A nanobody against a plastocyanin/azurin family protein

We start with a nanobody of 120 residues, modelled against a copper-binding protein of the plastocyanin/azurin family from Hyphomicrobium.

The target sequence, possibly a single domain, is: MPKIKLSVVLVGLLQFALTAPTSAGEIARVTINQLAFSPSDIEAKVGDTVEWINGDFIDHTATAKTGEWDVTIVAGHSAQLRLTRAGSFSYFCRVHPNMTGTINVVAN

The starting nanobody is: QVQLQESGGGLVQAGGSLRLSCAASGRIYSIDDMAWFRQTPGKEREFVAAIFLLSGTTLYADSVKGRLTISRGNAKNTVSLQMNVLKPDDTAVYYCAAQVTEDGRFKRYWGQGTQVTVSS

Numbering runs sequentially along each chain, with no antibody scheme. Both the structures and the effect of each sequence change are computed rather than measured.

The nanobody sits over a target loop containing F57. That ring meets the binder's D33 and A35 in CDR1, F37 and F47 in the framework, and A97, Q99 and R108 in CDR3. CDR2 covers the target's Q34 and L35, while the binder's F106 lies across neighbouring strands. Every mutation is made in the binder and compared with the reference, the best design so far.

1. We begin with F106N in CDR3, where the phenylalanine rests on the target's T31, N33, I53 and G55. This mutation is predicted to disfavor binding. The variant has no reliable placement on the target, perhaps because a small polar amide cannot cover the surface that the ring does.

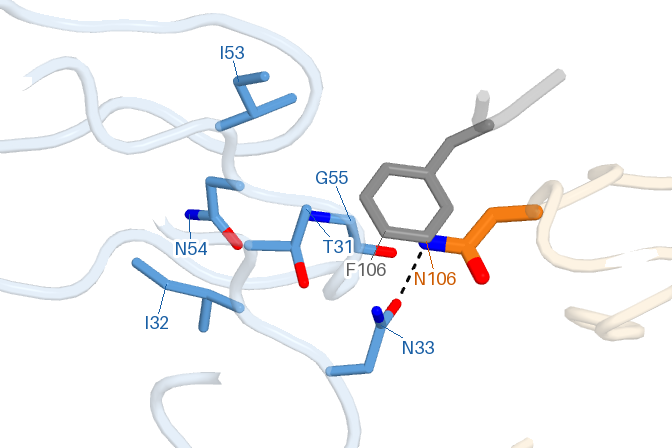
F106N beside target residues T31, N33, I53 and G55, with the old side chain gray, the new one orange and the target's residues blue. The close-ups each come from a single predicted structure, whose polar contacts are dashed; the description keeps to bonds found in a majority of the models.

2. A98Q replaces a CDR3 alanine that only grazes the target's F57. Predicted affinity falls sharply relative to the reference. No dependable pose emerges, and so faint an original contact does not explain the loss.

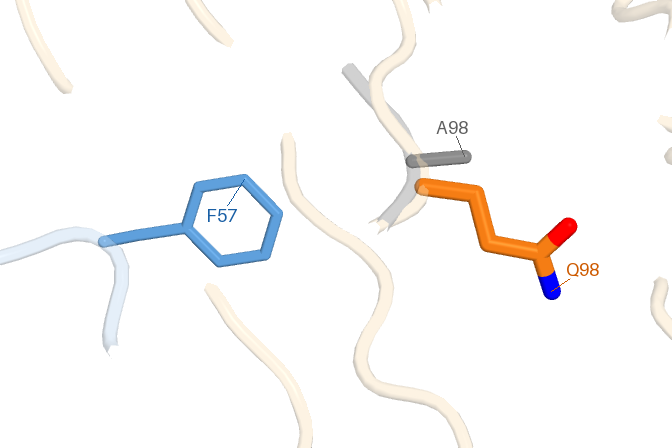
A98Q near the target's F57.

3. In CDR2, F52 leans against the target's Q34 and L35. Swap in F52A and the nanobody ends up a weaker predicted binder. Its position becomes uncertain, plausibly because a methyl group leaves too little nonpolar surface against L35.

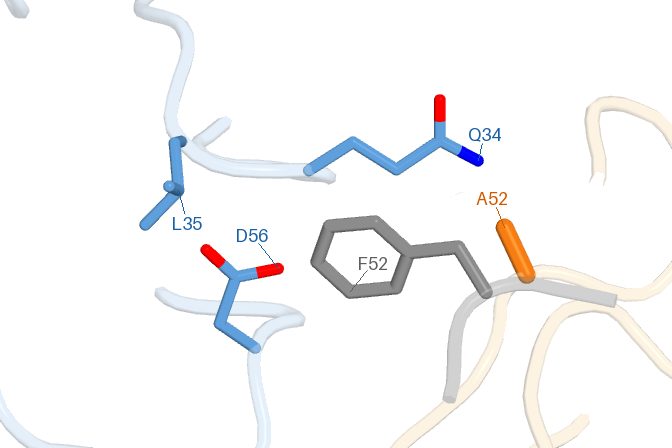
F52A with target residues Q34, L35 and D56.

4. F52W puts a larger ring in place of that same phenylalanine over the target's Q34 and L35. It strongly disfavors binding in the prediction. Again there is no convincing pose. Taken with alanine, this suggests a space that needs filling but has limited room.

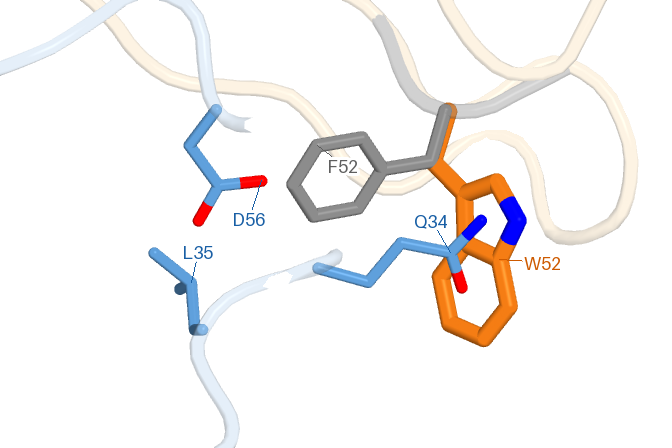
F52W laid onto the earlier design's pose, with target residues Q34, L35 and D56.

5. D33E lengthens a CDR1 acid that touches the target's F57 and sits near the like-charged D56. Predicted affinity rises, and this becomes the reference. Glutamate keeps both neighbours, so the charge conflict remains. Elsewhere, the binder's D32 gains a hydrogen bond to the target's N33, and its R108 gains one to the target's G55 backbone. The extra reach may let the surrounding loops settle better.

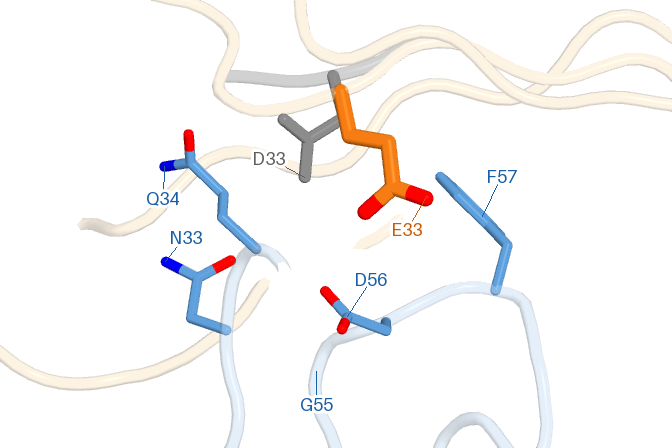
D33E among target residues N33, Q34, G55, D56 and F57.

6. L54 in CDR2 makes no consistent contact with the target. Swap in L54S and we have a stronger predicted binder, which we carry forward. Serine just brushes the target's Q34. A small hydroxyl may suit this polar edge better than leucine, though the contact alone hardly explains the gain.

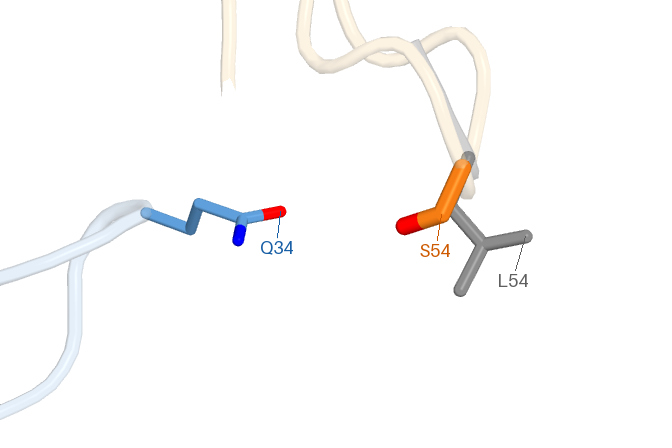
L54S near the target's Q34.

7. R108Y replaces a CDR3 arginine that hydrogen-bonds to the backbone of the target's G55 and D56 and touches F57. The mutation favors binding in the prediction and joins the reference. Tyrosine bonds to the backbone of the target's N54 and G55 and lies against G55, F57 and G76. The binder's F52 now reaches the target's D56, while its D32 loses its bond and its F47 leaves F57. A flat ring with a hydroxyl probably suits the exposed backbone around these glycines.

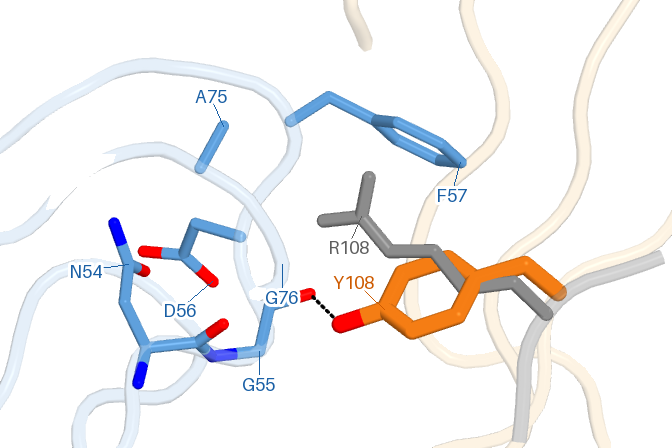
R108Y with target residues N54, G55, D56, F57 and G76.

8. I28T changes a CDR1 residue with no lasting target contact. Predicted affinity roughly matches the reference, so we keep isoleucine. Threonine also stays clear of the target, which likely explains the indifference, although the binder's F47 returns to the target's F57.

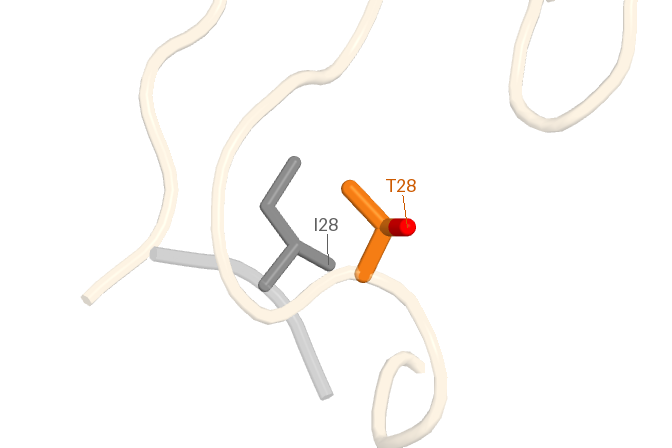
I28T, with no target residue close enough to be drawn.

9. A97 in CDR3 sits directly against the target's F57. Swap in A97M and the predicted binding is far weaker. The complex has no trustworthy arrangement. Methionine is hydrophobic, but it probably takes up room that the target's ring needs.

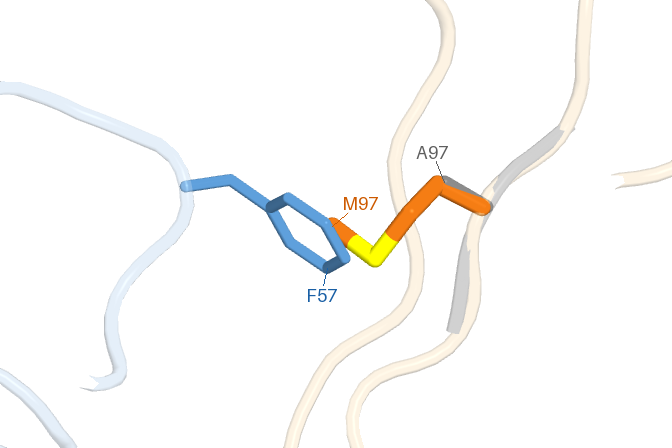
A97M laid onto the earlier design's pose, with the target's F57.

10. E33N removes the binder's charge near the target's D56, where glutamate now both touches F57 and hydrogen-bonds to its backbone. This is predicted to disfavor binding. Asparagine still touches F57 but loses the backbone bond, while the binder's S54 gains a bond to the target's Q34. Reach seems to matter more here than relieving the repulsion.

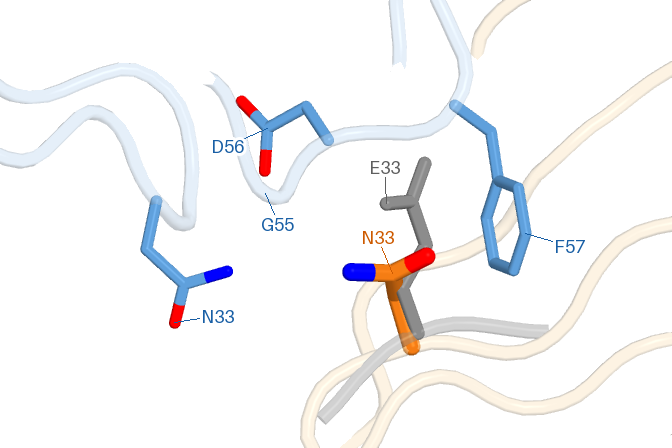
E33N with target residues N33, G55, D56 and F57.

11. F106I replaces the ring that now spans the target's T31, N33, I53, N54 and G55. Predicted affinity drops far below the reference. Of that patch, isoleucine reaches only G55. The binder's E33 loses its backbone bond, and its Q99 trades packing against G55 for a hydrogen bond to that residue's backbone. Hydrophobicity alone apparently cannot replace a broad, flat side chain.

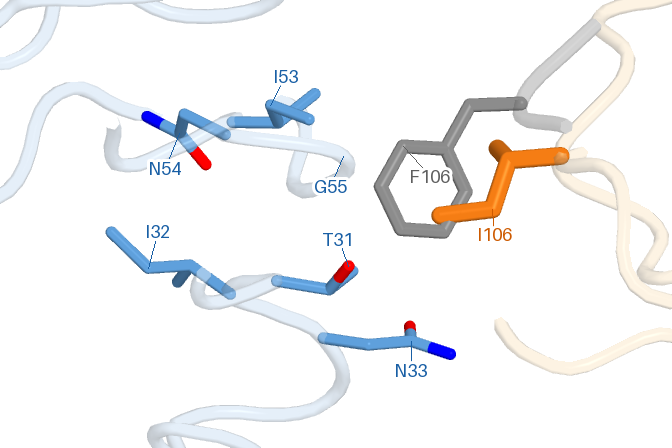
F106I with target residues T31, N33, I53, N54 and G55.

12. A35 in CDR1 is another alanine against the target's F57. Swap in A35S and we get a much weaker predicted binder. No well-defined pose remains. The likely cost is burying a hydroxyl beside a nonpolar ring in a tight space.

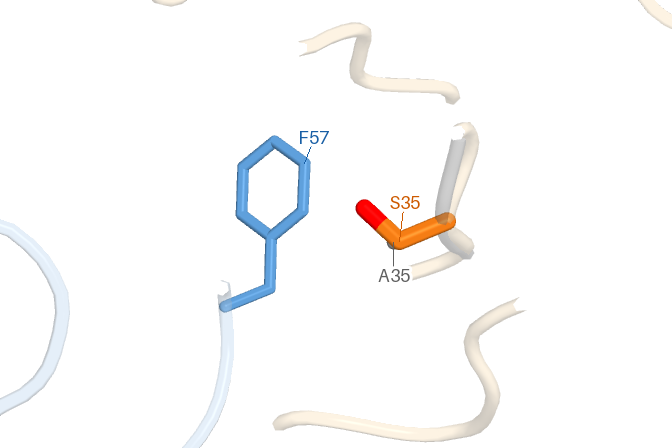
A35S laid onto the earlier design's pose, with the target's F57.

13. A98Y returns to the alanine at the fringe of the target's F57. Its predicted influence on binding is about neutral, and the reference stands. Tyrosine also only skims F57, while the binder's S54 gains hydrogen bonding to the target's Q34. Bulk alone therefore seems not to explain the glutamine result, although that trial used an earlier reference.

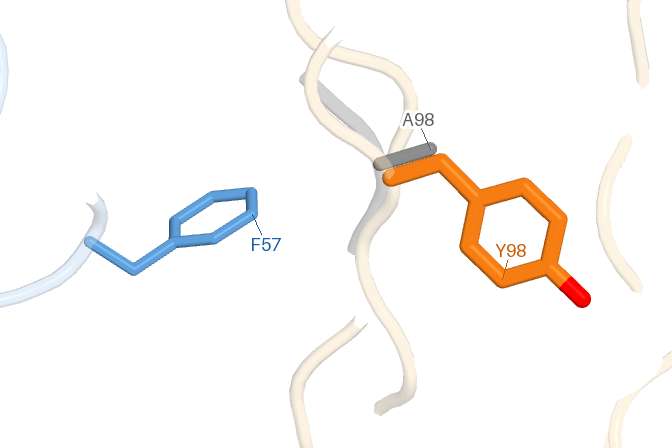
A98Y near the target's F57.

14. E33D restores the starting residue, replacing the glutamate that bonds to the target's F57 backbone near D56. Predicted affinity decreases. Aspartate keeps the like-charge contact and touches F57, but loses the bond. The binder's Q99 also loses a bond to the target's N33, and renewed contacts from the binder's D32 and F47 do not compensate. With both shorter residues trailing glutamate, length is the likely advantage.

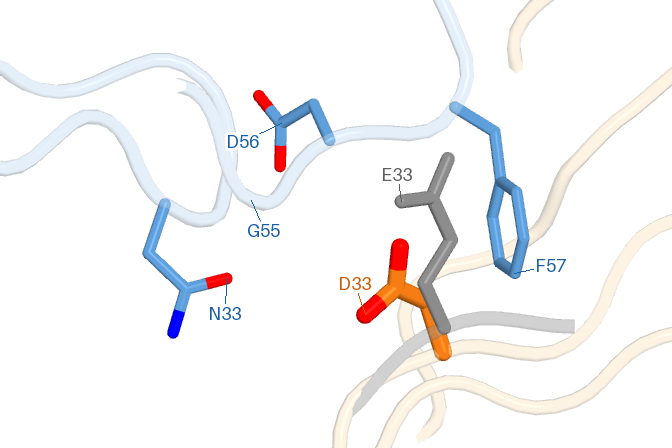
E33D with target residues N33, G55, D56 and F57.

15. We revisit F106, lying across the target's T31, N33, I53, N54 and G55. Swap in F106V and the nanobody is predicted to bind far more weakly. It finds no reliable pose. Like asparagine and isoleucine, valine presumably lacks the breadth to cover this patch.

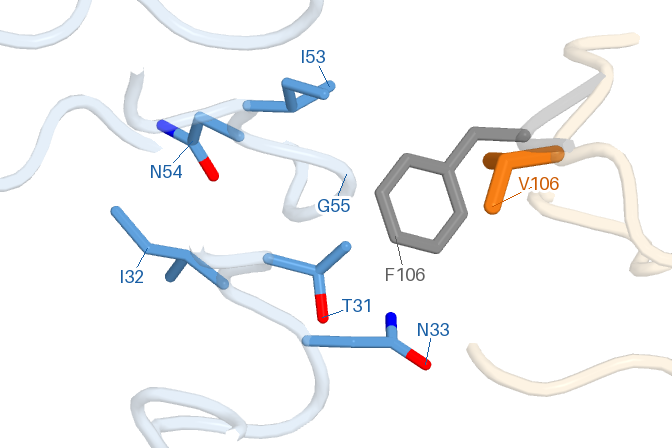
F106V laid onto the earlier design's pose, with target residues T31, N33, I53, N54 and G55.

16. F52I/T101F changes both the CDR2 ring against the target's Q34, L35 and D56 and a CDR3 threonine that grazes the target's N33. The pair is predicted to favor binding, and both enter the reference. Isoleucine keeps Q34 and L35 but releases D56, while F101 reaches the target's T31. The binder's D32 bonds to the target's N33 again, and its E33 shifts its backbone bond from F57 to Q34. The binder's Q99 and F106 give up some packing. Added coverage or a better fit could explain the gain, but we cannot credit either mutation alone.

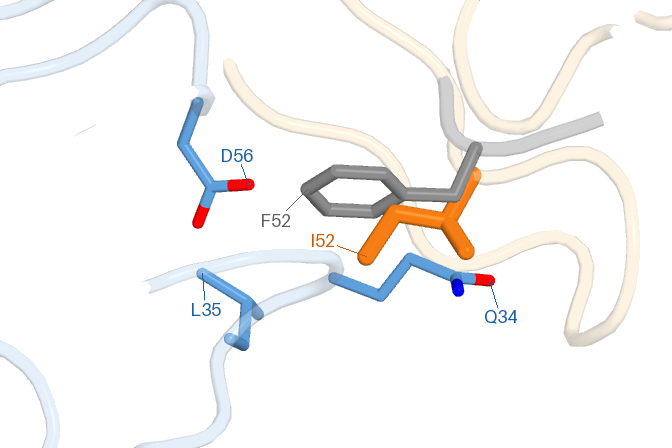
F52I with target residues Q34, L35 and D56.

17. D32P replaces the CDR1 aspartate that hydrogen-bonds to the target's N33 and rests against Q34. Predicted affinity is lower than the reference's, so aspartate stays. Proline cannot make that bond and scarcely reaches Q34, and the binder's E33 and S54 lose their bonds to Q34 too. Its rigid backbone may unsettle this whole polar network.

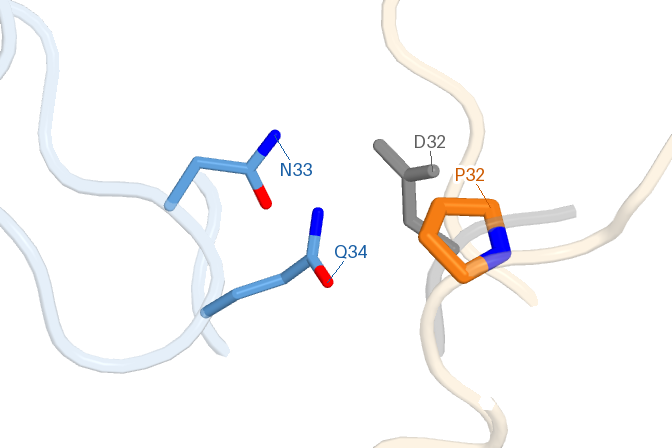
D32P with target residues N33 and Q34.

The best design overall comes from trial 16 and carries D33E/F52I/L54S/T101F/R108Y. It has a confidently modelled interface and is predicted to bind far better than the start.

Its sequence is: QVQLQESGGGLVQAGGSLRLSCAASGRIYSIDEMAWFRQTPGKEREFVAAIILSSGTTLYADSVKGRLTISRGNAKNTVSLQMNVLKPDDTAVYYCAAQVFEDGRFKYYWGQGTQVTVSS

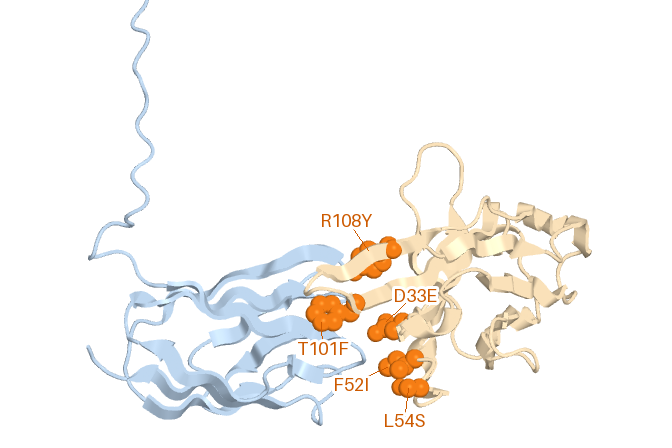
The whole final complex, with the target pale blue, the binder pale orange and the side chains that differ from the start as orange spheres.

So what does this target want? The predictions favor a close-fitting, largely nonpolar pocket around its F57, with alanines at binder positions 35 and 97 and aromatic framework walls from F37 and F47. They favor broad rings in CDR3: phenylalanine at 106 over the target's T31, N33 and I53, and tyrosine at 108 along the backbone at G55. A medium-sized hydrophobic residue at 52 suits the target's L35, with isoleucine tested only alongside phenylalanine at 101.

Around the target's N33 and Q34, the predictions favor hydrogen-bonding partners, supplied by the binder's D32, E33, S54 and Q99. Glutamate is preferred at 33 despite the target's nearby D56. The changes to avoid, on these predictions, are added bulk at 97, a hydroxyl at 35, smaller nonaromatic residues at 106, alanine or tryptophan at 52, a shorter side chain at 33, glutamine at 98 and proline at 32.